# Changing a minibinder against a flavin reductase-like protein

The target is a flavin reductase like domain-containing protein from Bacillaceae.

Target sequence: MDIDVQSMTRRERYLLLANLIVPRPIAWVTSMGEDGTINAAPFSFFNVMSATPPVLGFSVGGWKDTVRNILATKEYVINIVPEEQAEAMNITAIEFPSGESELPHAGLTVVPSRCVRVPAIAQSPIHIECRYRDMIKLAAEGKENYWVMGDVVHVGIDDAVWDNGRIRYDVLKPLGRLGGSWYTRIGEQTLLSMKRISYADWKEERR

Starting binder: MSPRERVKALRRLAFRAYENGRISEEQYREIMALGIEFQYFDEDELEALVRALARMLVKLGVLTEEEAR

Folding the sequences together gives this model.
Amino acid sequence: MDIDVQSMTRRERYLLLANLIVPRPIAWVTSMGEDGTINAAPFSFFNVMSATPPVLGFSVGGWKDTVRNILATKEYVINIVPEEQAEAMNITAIEFPSGESELPHAGLTVVPSRCVRVPAIAQSPIHIECRYRDMIKLAAEGKENYWVMGDVVHVGIDDAVWDNGRIRYDVLKPLGRLGGSWYTRIGEQTLLSMKRISYADWKEERR
Amino acid sequence: MSPRERVKALRRLAFRAYENGRISEEQYREIMALGIEFQYFDEDELEALVRALARMLVKLGVLTEEEAR
């Protein structure tokens, strides 16, 4: 079927795009406000923008504590969500009153970061410490998205998920977001390895 | 004002002092290290933190002793 996106409502476009662009990585962002309150929230509009320079981007819908905190204090941590923390992550997605920390409600604790002042989630095995680089505001029809870009200044990785320069995906078991309320698991049974084929090898094989 | 709200107010003053150049980054880090986990503190811990924050801000010239009472 062919879909005319320009004729859709805002809700219809959101639902369509969120169902098509899957699986998505999840940025579990800790940030700290001017008053020292630590917020935690997950965002699934998230990806690597560049490896050199090392830049990650994620989007926040609307003006939330996370955006306010990041613009004020210029630092944050992206925590990778392992499957075992799925329920805790989902609790941090609740829209608690502004100025309230999600962390105690989710049963989560924090550990100090190495380079930034914002602490990381203790229960996450991977902590990506970021400094605010820039933000792009995308707005139409009364909806706003803030695409936040940050420089990666430090990465902490639990040894249990790290093996000689590689992540053990069957141990980490990161959550992937799908459309609606669906998530996908990653583990031993869902991994597929494929070698890249160079043009030289391709040409040799076809001789 | 509750001890929790008092902690938030004192931390906000510290941030503003740092942002305005009245205290150094090192001084600001020392203040933030005092009870960074205050979201988990009970009332007694919060009251102790209020006193510690107020003393440090007076020492650094951000508050007067009268303002800290």
């Amino acid at each position: 079927m062919d879909i005319d996106v320009q004729s859709m409502t805002r809700r219809e476009r959101y639902l369509l795009l969120a169902n098509l662009i899957v699986p998505r990585p999840i940025a579990w962002v800790t940030s700290m406000g001017e008053d020292g309150t630590i917020n935690a929230a997950p965002f699934s509009f998230f990806n690597v923008m560049s490896a050199t320079p090392p830049v990650l981007g994620f989007s926040v819908g609307g003006w939330k504590d996370t955006v306010r905190n990041i613009l004020a204090t210029k630092e944050y941590v992206i925590n990778i969500v392992p499957e075992e923390q799925a329920e805790a992550m989902n609790i941090t997605a609740i829209e608690f009153p502004s100025g309230e920390s999600e962390l105690p409600h989710a049963g989560l604790t924090v550990v100090p970061s190495r380079c930034v002042r914002v602490p990381a989630i203790a229960q996450s095995p991977i902590h990506i410490e970021c400094r605010y680089r820039d933000m792009i505001k995308l707005a139409a029809e009364g909806k706003e998205n803030y695409w936040v870009m940050g420089d990666v200044v430090h990465v902490g990785i639990d040894d249990a998920v790290w093996d000689n320069g590689r992540i053990r995906y069957d141990v980490l078991k990161p959550l992937g977001r799908l459309g609606g309320s669906w998530y996908t698991r990653i583990g031993e049974q869902t991994l597929l390895s494929m070698k890249r084929i160079s043009y030289a090898d391709w040409k040799e094989e076809r001789r | 004002m509750s001890p929790r709200e008092r902690v938030k107010a004192l931390r906000r003053l510290a941030f503003r002092a740092y942002e305005n150049g009245r205290i150094s980054e090192e001084q600001y880090r020392e203040i933030m290290a005092l009870g960074i986990e205050f979201q988990y503190f009970d009332e007694d811990e919060l009251e102790a933190l209020v006193r510690a924050l107020a003393r440090m801000l007076v020492k650094l010239g951000v508050l007067t002793e009268e303002e800290a009472r």

All structures here are computed, and every effect on binding reflects a prediction model's judgment of the interface rather than a measurement.

## Y28F+R29A

Binder residues Y28 and R29 sit together on helix 2, both against the target's R117, which puts R29 near another positive charge. Changing them to phenylalanine and alanine ranks far worse than the start, which remains the incumbent. The mutant cannot be placed reliably on the target. The tyrosine hydroxyl, the long arginine side chain or both may matter.

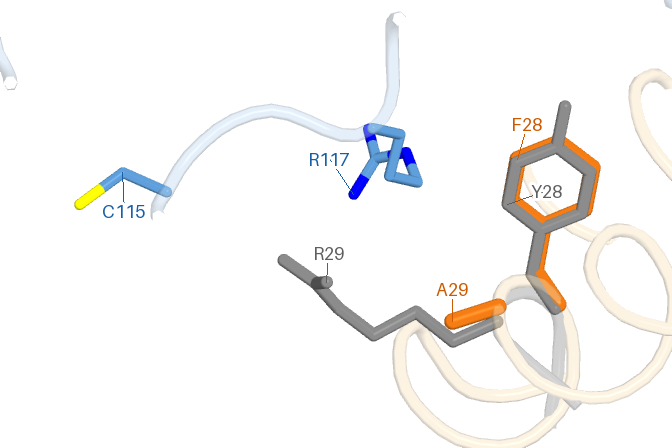
Y28F+R29A laid onto the incumbent's pose, with old side chains in gray, new ones in orange and target C115 and R117 in blue. In every panel, a dashed line is a polar contact in that particular model; the text follows the consensus of the predictions, so the two can differ.

## R16H+I31V

On binder helix 1, R16 forms a salt bridge with target E34, while I31 on helix 2 has no consistent target contact. With histidine and valine there, the ranking hardly moves, and neither change is kept. H16 hydrogen-bonds to E34, so another polar contact can apparently stand in for the salt bridge.

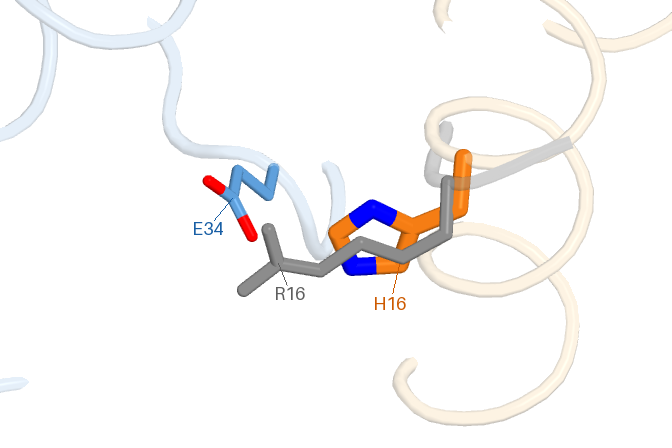
R16H beside target E34.

## R29I

This mutant changes only the binder arginine lying against target R117, making it isoleucine. The modelled interface deteriorates sharply, and no dependable pose emerges. Removing a like-charge pairing sounds helpful, but arginines can stack their flat guanidinium groups and donate hydrogen bonds. Neither isoleucine nor alanine can, which might explain both R29 results.

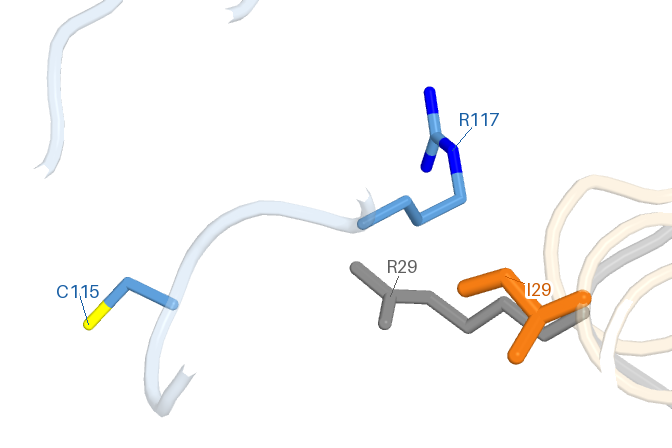
R29I overlaid on the incumbent's pose, near target C115 and R117.

## E25D+Y40W

These changes lie at opposite ends of binder helix 2. E25 only grazes target R117, while Y40 rests on target L103 and P104 and hydrogen-bonds to the L108 backbone. The mutant is expected to be a stronger binder and becomes the incumbent.

D25 makes a salt bridge with R117. W40 keeps the tyrosine's contacts and extends over target T109 and V110, although binder Q39 loses its packing on target I38. A better-placed carboxylate and a broader ring are both plausible gains, and their contributions cannot be separated.

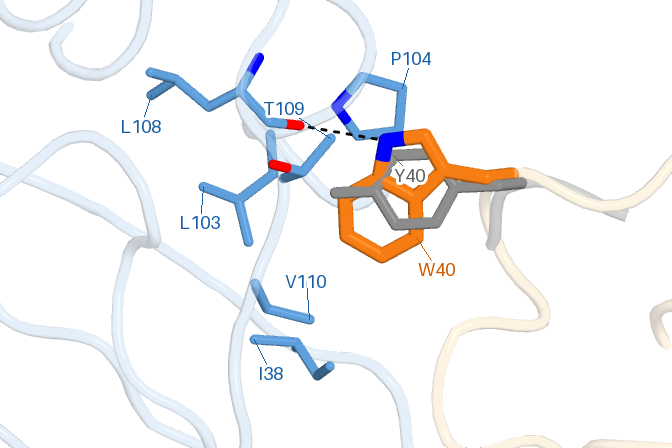
Y40W among target I38, L103, P104, L108, T109 and V110.

## R12K+F15I

In binder helix 1, R12 lies across target E34 and D35, forming a salt bridge with D35, and F15 touches target E34 and T73. Lysine and isoleucine in their places rank far worse, leaving no trustworthy pose. Lysine keeps the charge, so the likely losses are arginine's hydrogen-bonding geometry, phenylalanine's flat surface or both.

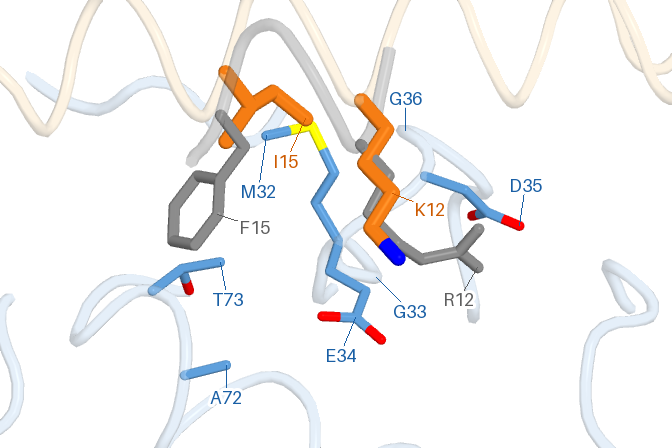
R12K+F15I near the target's M32 to G36 stretch, A72 and T73.

## R12H

Here binder R12, the partner of target D35, changes alone to histidine. The prediction is a weaker binder, so arginine stays. H12 still touches E34 and D35 and hydrogen-bonds to E34, but the D35 salt bridge disappears, as does the one between binder R16 and E34. A shorter, mostly neutral side chain probably serves this acidic loop less well.

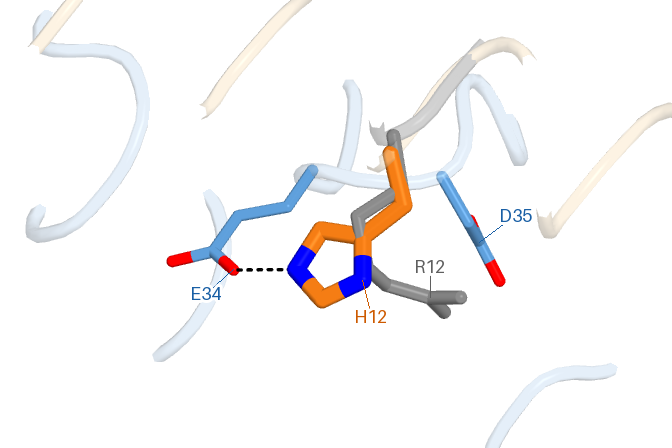
R12H next to target E34 and D35.

## M32S+Q39S

Serine replaces two helix 2 residues: binder M32, which contacts the target's own M32 and R117, and binder Q39, which contacts target S101. The mutant ranks about level with the incumbent and is not carried forward.

S32 only brushes R117, S39 only brushes target S101 and P104, and binder Y18 loses its hydrogen bond to R117. The contacts do not explain why this thinning costs so little.

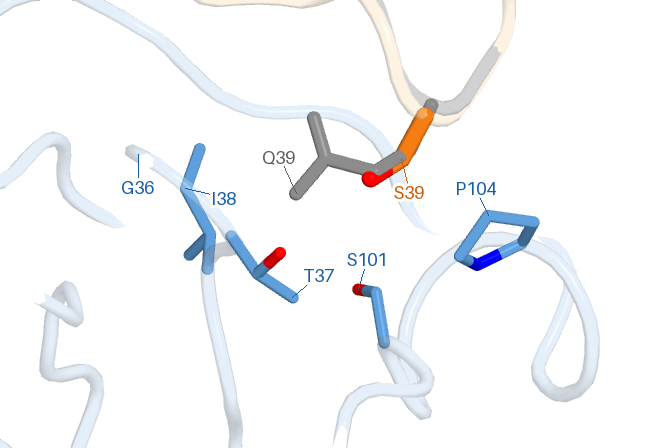
Q39S with target G36, T37, I38, S101 and P104.

## Y18F+D25I

Both changes affect partners of target R117: binder Y18 on helix 1 hydrogen-bonds to it, and D25 on helix 2 pairs with its charge. This mutant is expected to be a much weaker binder, and its placement is uncertain. Removing both hydroxyl and carboxylate likely leaves R117 short of polar partners, though either change could dominate.

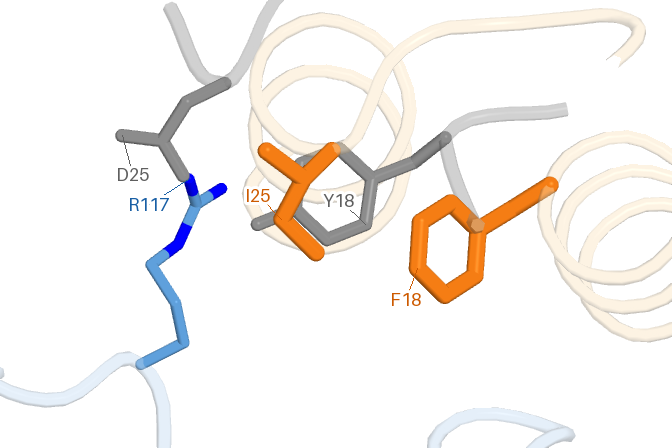
Y18F+D25I around target R117.

## E37H

Binder E37, on helix 2, leans on target V110. With histidine there, the modelled interface deteriorates, and the incumbent stands. H37 keeps the V110 contact and even adds a hydrogen bond to its backbone, so the contacts offer no clear reason for the drop.

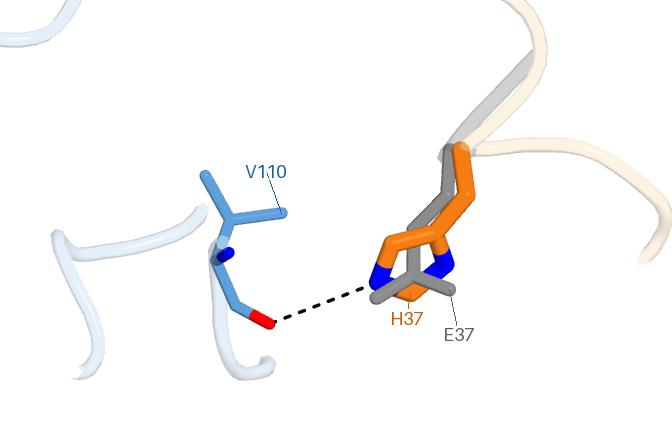
E37H beside target V110.

## R11I

R11 on binder helix 1 lies against target D35 without forming a salt bridge. Isoleucine ranks better here, and this mutant takes over as incumbent.

I11 still touches D35. Elsewhere, binder F38 gains contact with target T37, while binder E37 comes away from V110. Position 11 seems to contribute packing more than charge, which a compact, less flexible side chain may supply more cheaply.

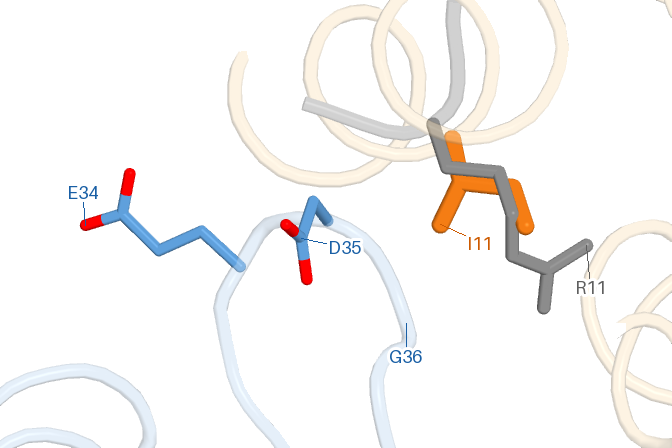
R11I near target E34, D35 and G36.

## E30A

Binder E30, on helix 2, makes no lasting contact with the target. The modelled interface improves when it becomes alanine, and the change is kept.

A30 has no regular target partner either, but binder I36 and Q39 now both rest on target I38. The effect is presumably indirect: alanine favors helices, and losing a negative charge may help near an acidic target surface.

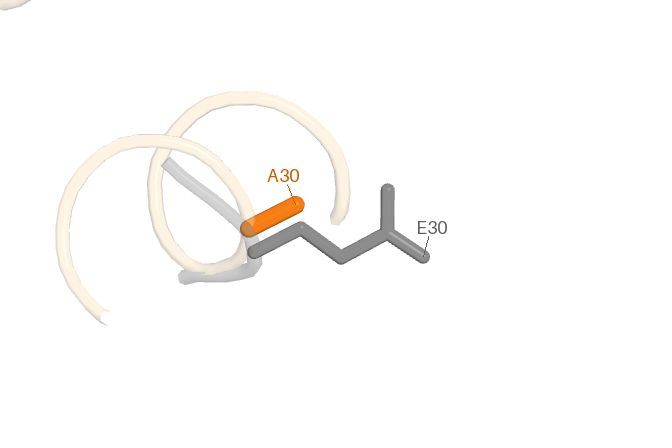
E30A, with no target residue close enough to draw.

## M32L+E37H

In the incumbent's helix 2, M32 touches target M32, and E37 no longer has a steady partner. Changing them to leucine and histidine gives a binder expected to be stronger, which becomes the new incumbent.

L32 reaches both target M32 and R117, while H37 just skims V110. Binder I36 picks up target G36, and binder Q39 picks up target T37. Leucine's packing is a tempting explanation, since E37H alone ranks worse. However, that comparison comes before R11I and E30A, and M32L is never tested alone, so the gain belongs to the pair.

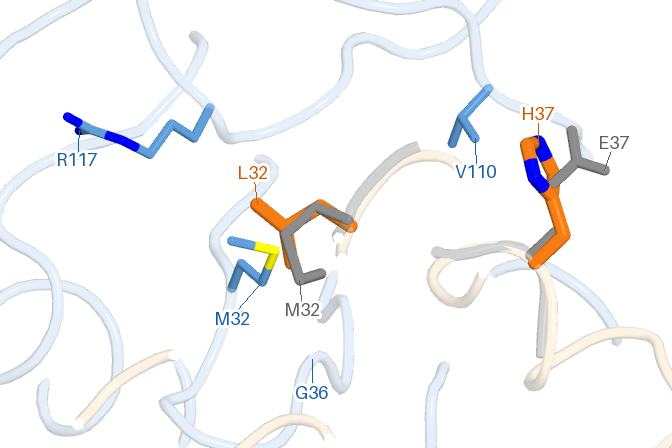
M32L+E37H with target M32, G36, V110 and R117.

## F15M+F38M

Two binder rings become methionine: F15 on helix 1, which rests on target E34 and T73, and F38 on helix 2, which covers target G36. The result ranks far below the incumbent, without a convincing pose. Flat, rigid rings may fit against this loop better than flexible chains do. Both F15 mutants carry a second change, though, so the individual role of F15 remains uncertain.

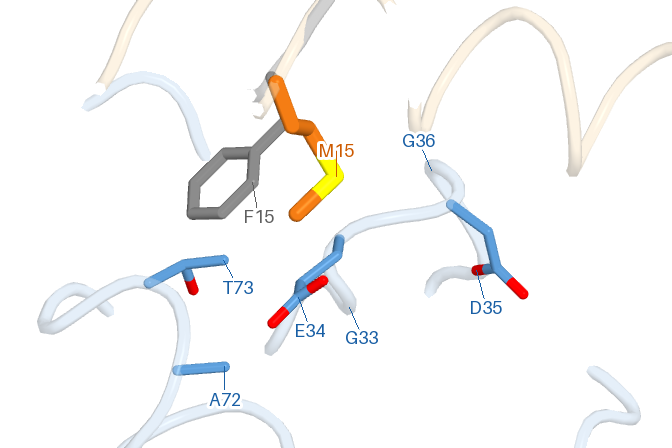
F15M superimposed on the incumbent's pose, near target G33 to G36, A72 and T73.

## R16K

Lysine replaces binder R16, the helix 1 residue paired with target E34. The modelled interface is essentially unchanged, and the incumbent keeps arginine. K16 preserves the salt bridge. Together with the histidine mutant, this suggests that E34 accepts several kinds of polar donor here.

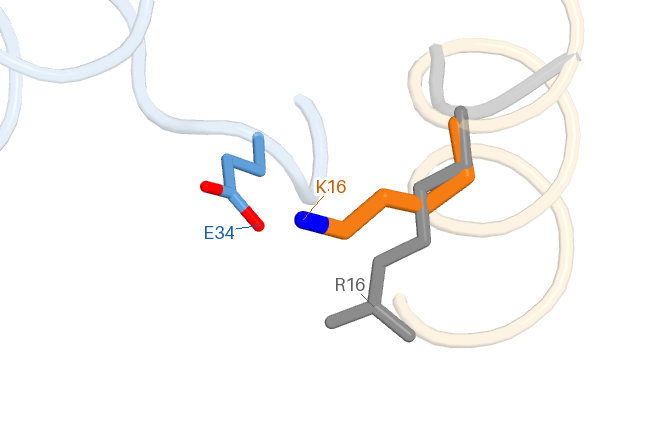
R16K facing target E34.

## R16V+Y28G

This mutant puts valine at binder R16, opposite target E34, and glycine at binder Y28, which lies against target R117. Predicted binding is much weaker, so neither change is kept.

Neither new residue maintains a target contact, and binder R29 is no longer close to the charge of R117. Losing a salt bridge and aromatic packing together probably weakens both helices' hold, and glycine may also destabilize helix 2.

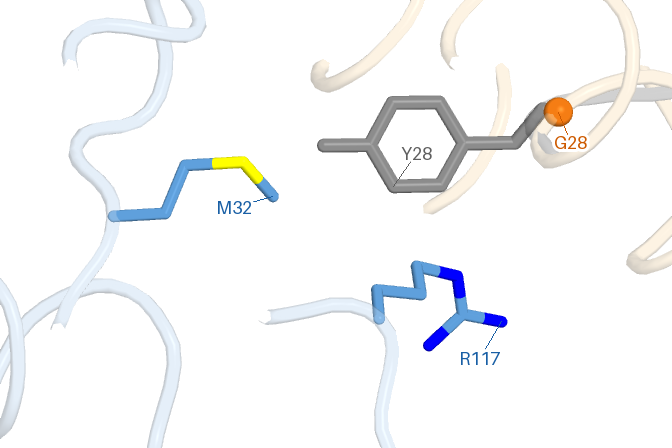
Y28G near target M32 and R117.

## The final design and what this target wants

The best design is the M32L+E37H mutant, which carries R11I+E25D+E30A+M32L+E37H+Y40W in all. It ranks far better than the start and has a confidently predicted interface.

Final binder: MSPRERVKALIRLAFRAYENGRISDEQYRAILALGIHFQWFDEDELEALVRALARMLVKLGVLTEEEAR

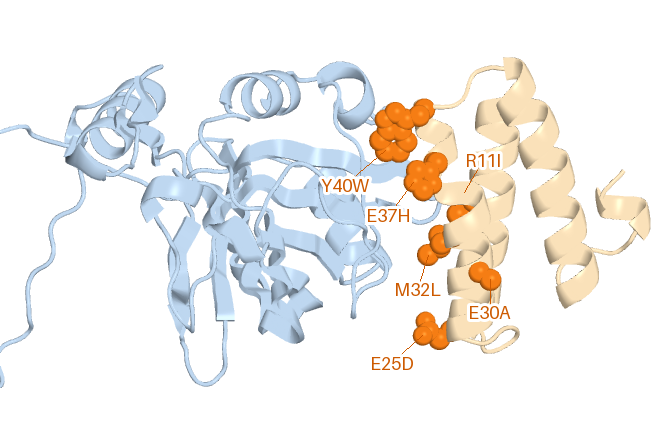
The final complex, with the target in pale blue, the binder in pale orange and side chains that differ from the start as orange spheres.

On helix 1, the predictions favor a mix of positive charge and packing against the target's E34 and D35 loop. That means arginine at binder position 12, a polar donor at 16 and probably the ring of F15. Isoleucine is preferred to arginine at 11. Binder K8 also contacts D35 and the target's G99 backbone, but is untested.

Around target R117, they favor a varied set of binder partners: Y18 for hydrogen bonding, D25 for charge pairing, and Y28 and L32 for packing. Binder R29 belongs there despite its charge, and in the final model it hydrogen-bonds to the target's C115 backbone.

Toward the end of helix 2, the favored design lays I36, F38 and Q39 over target G36 to I38, and the large ring of W40 over target L103, P104 and V110. Binder positions 32 and 39 tolerate serine together, and alanine is preferred to glutamate at 30, outside the contact surface.

The predictions argue against histidine at binder position 12, an aliphatic residue at 29, and removing the polar groups at 18 and 25 together. Mutants lacking the rings at 15, 28 or 38 also fare badly, though that evidence comes entirely from paired changes.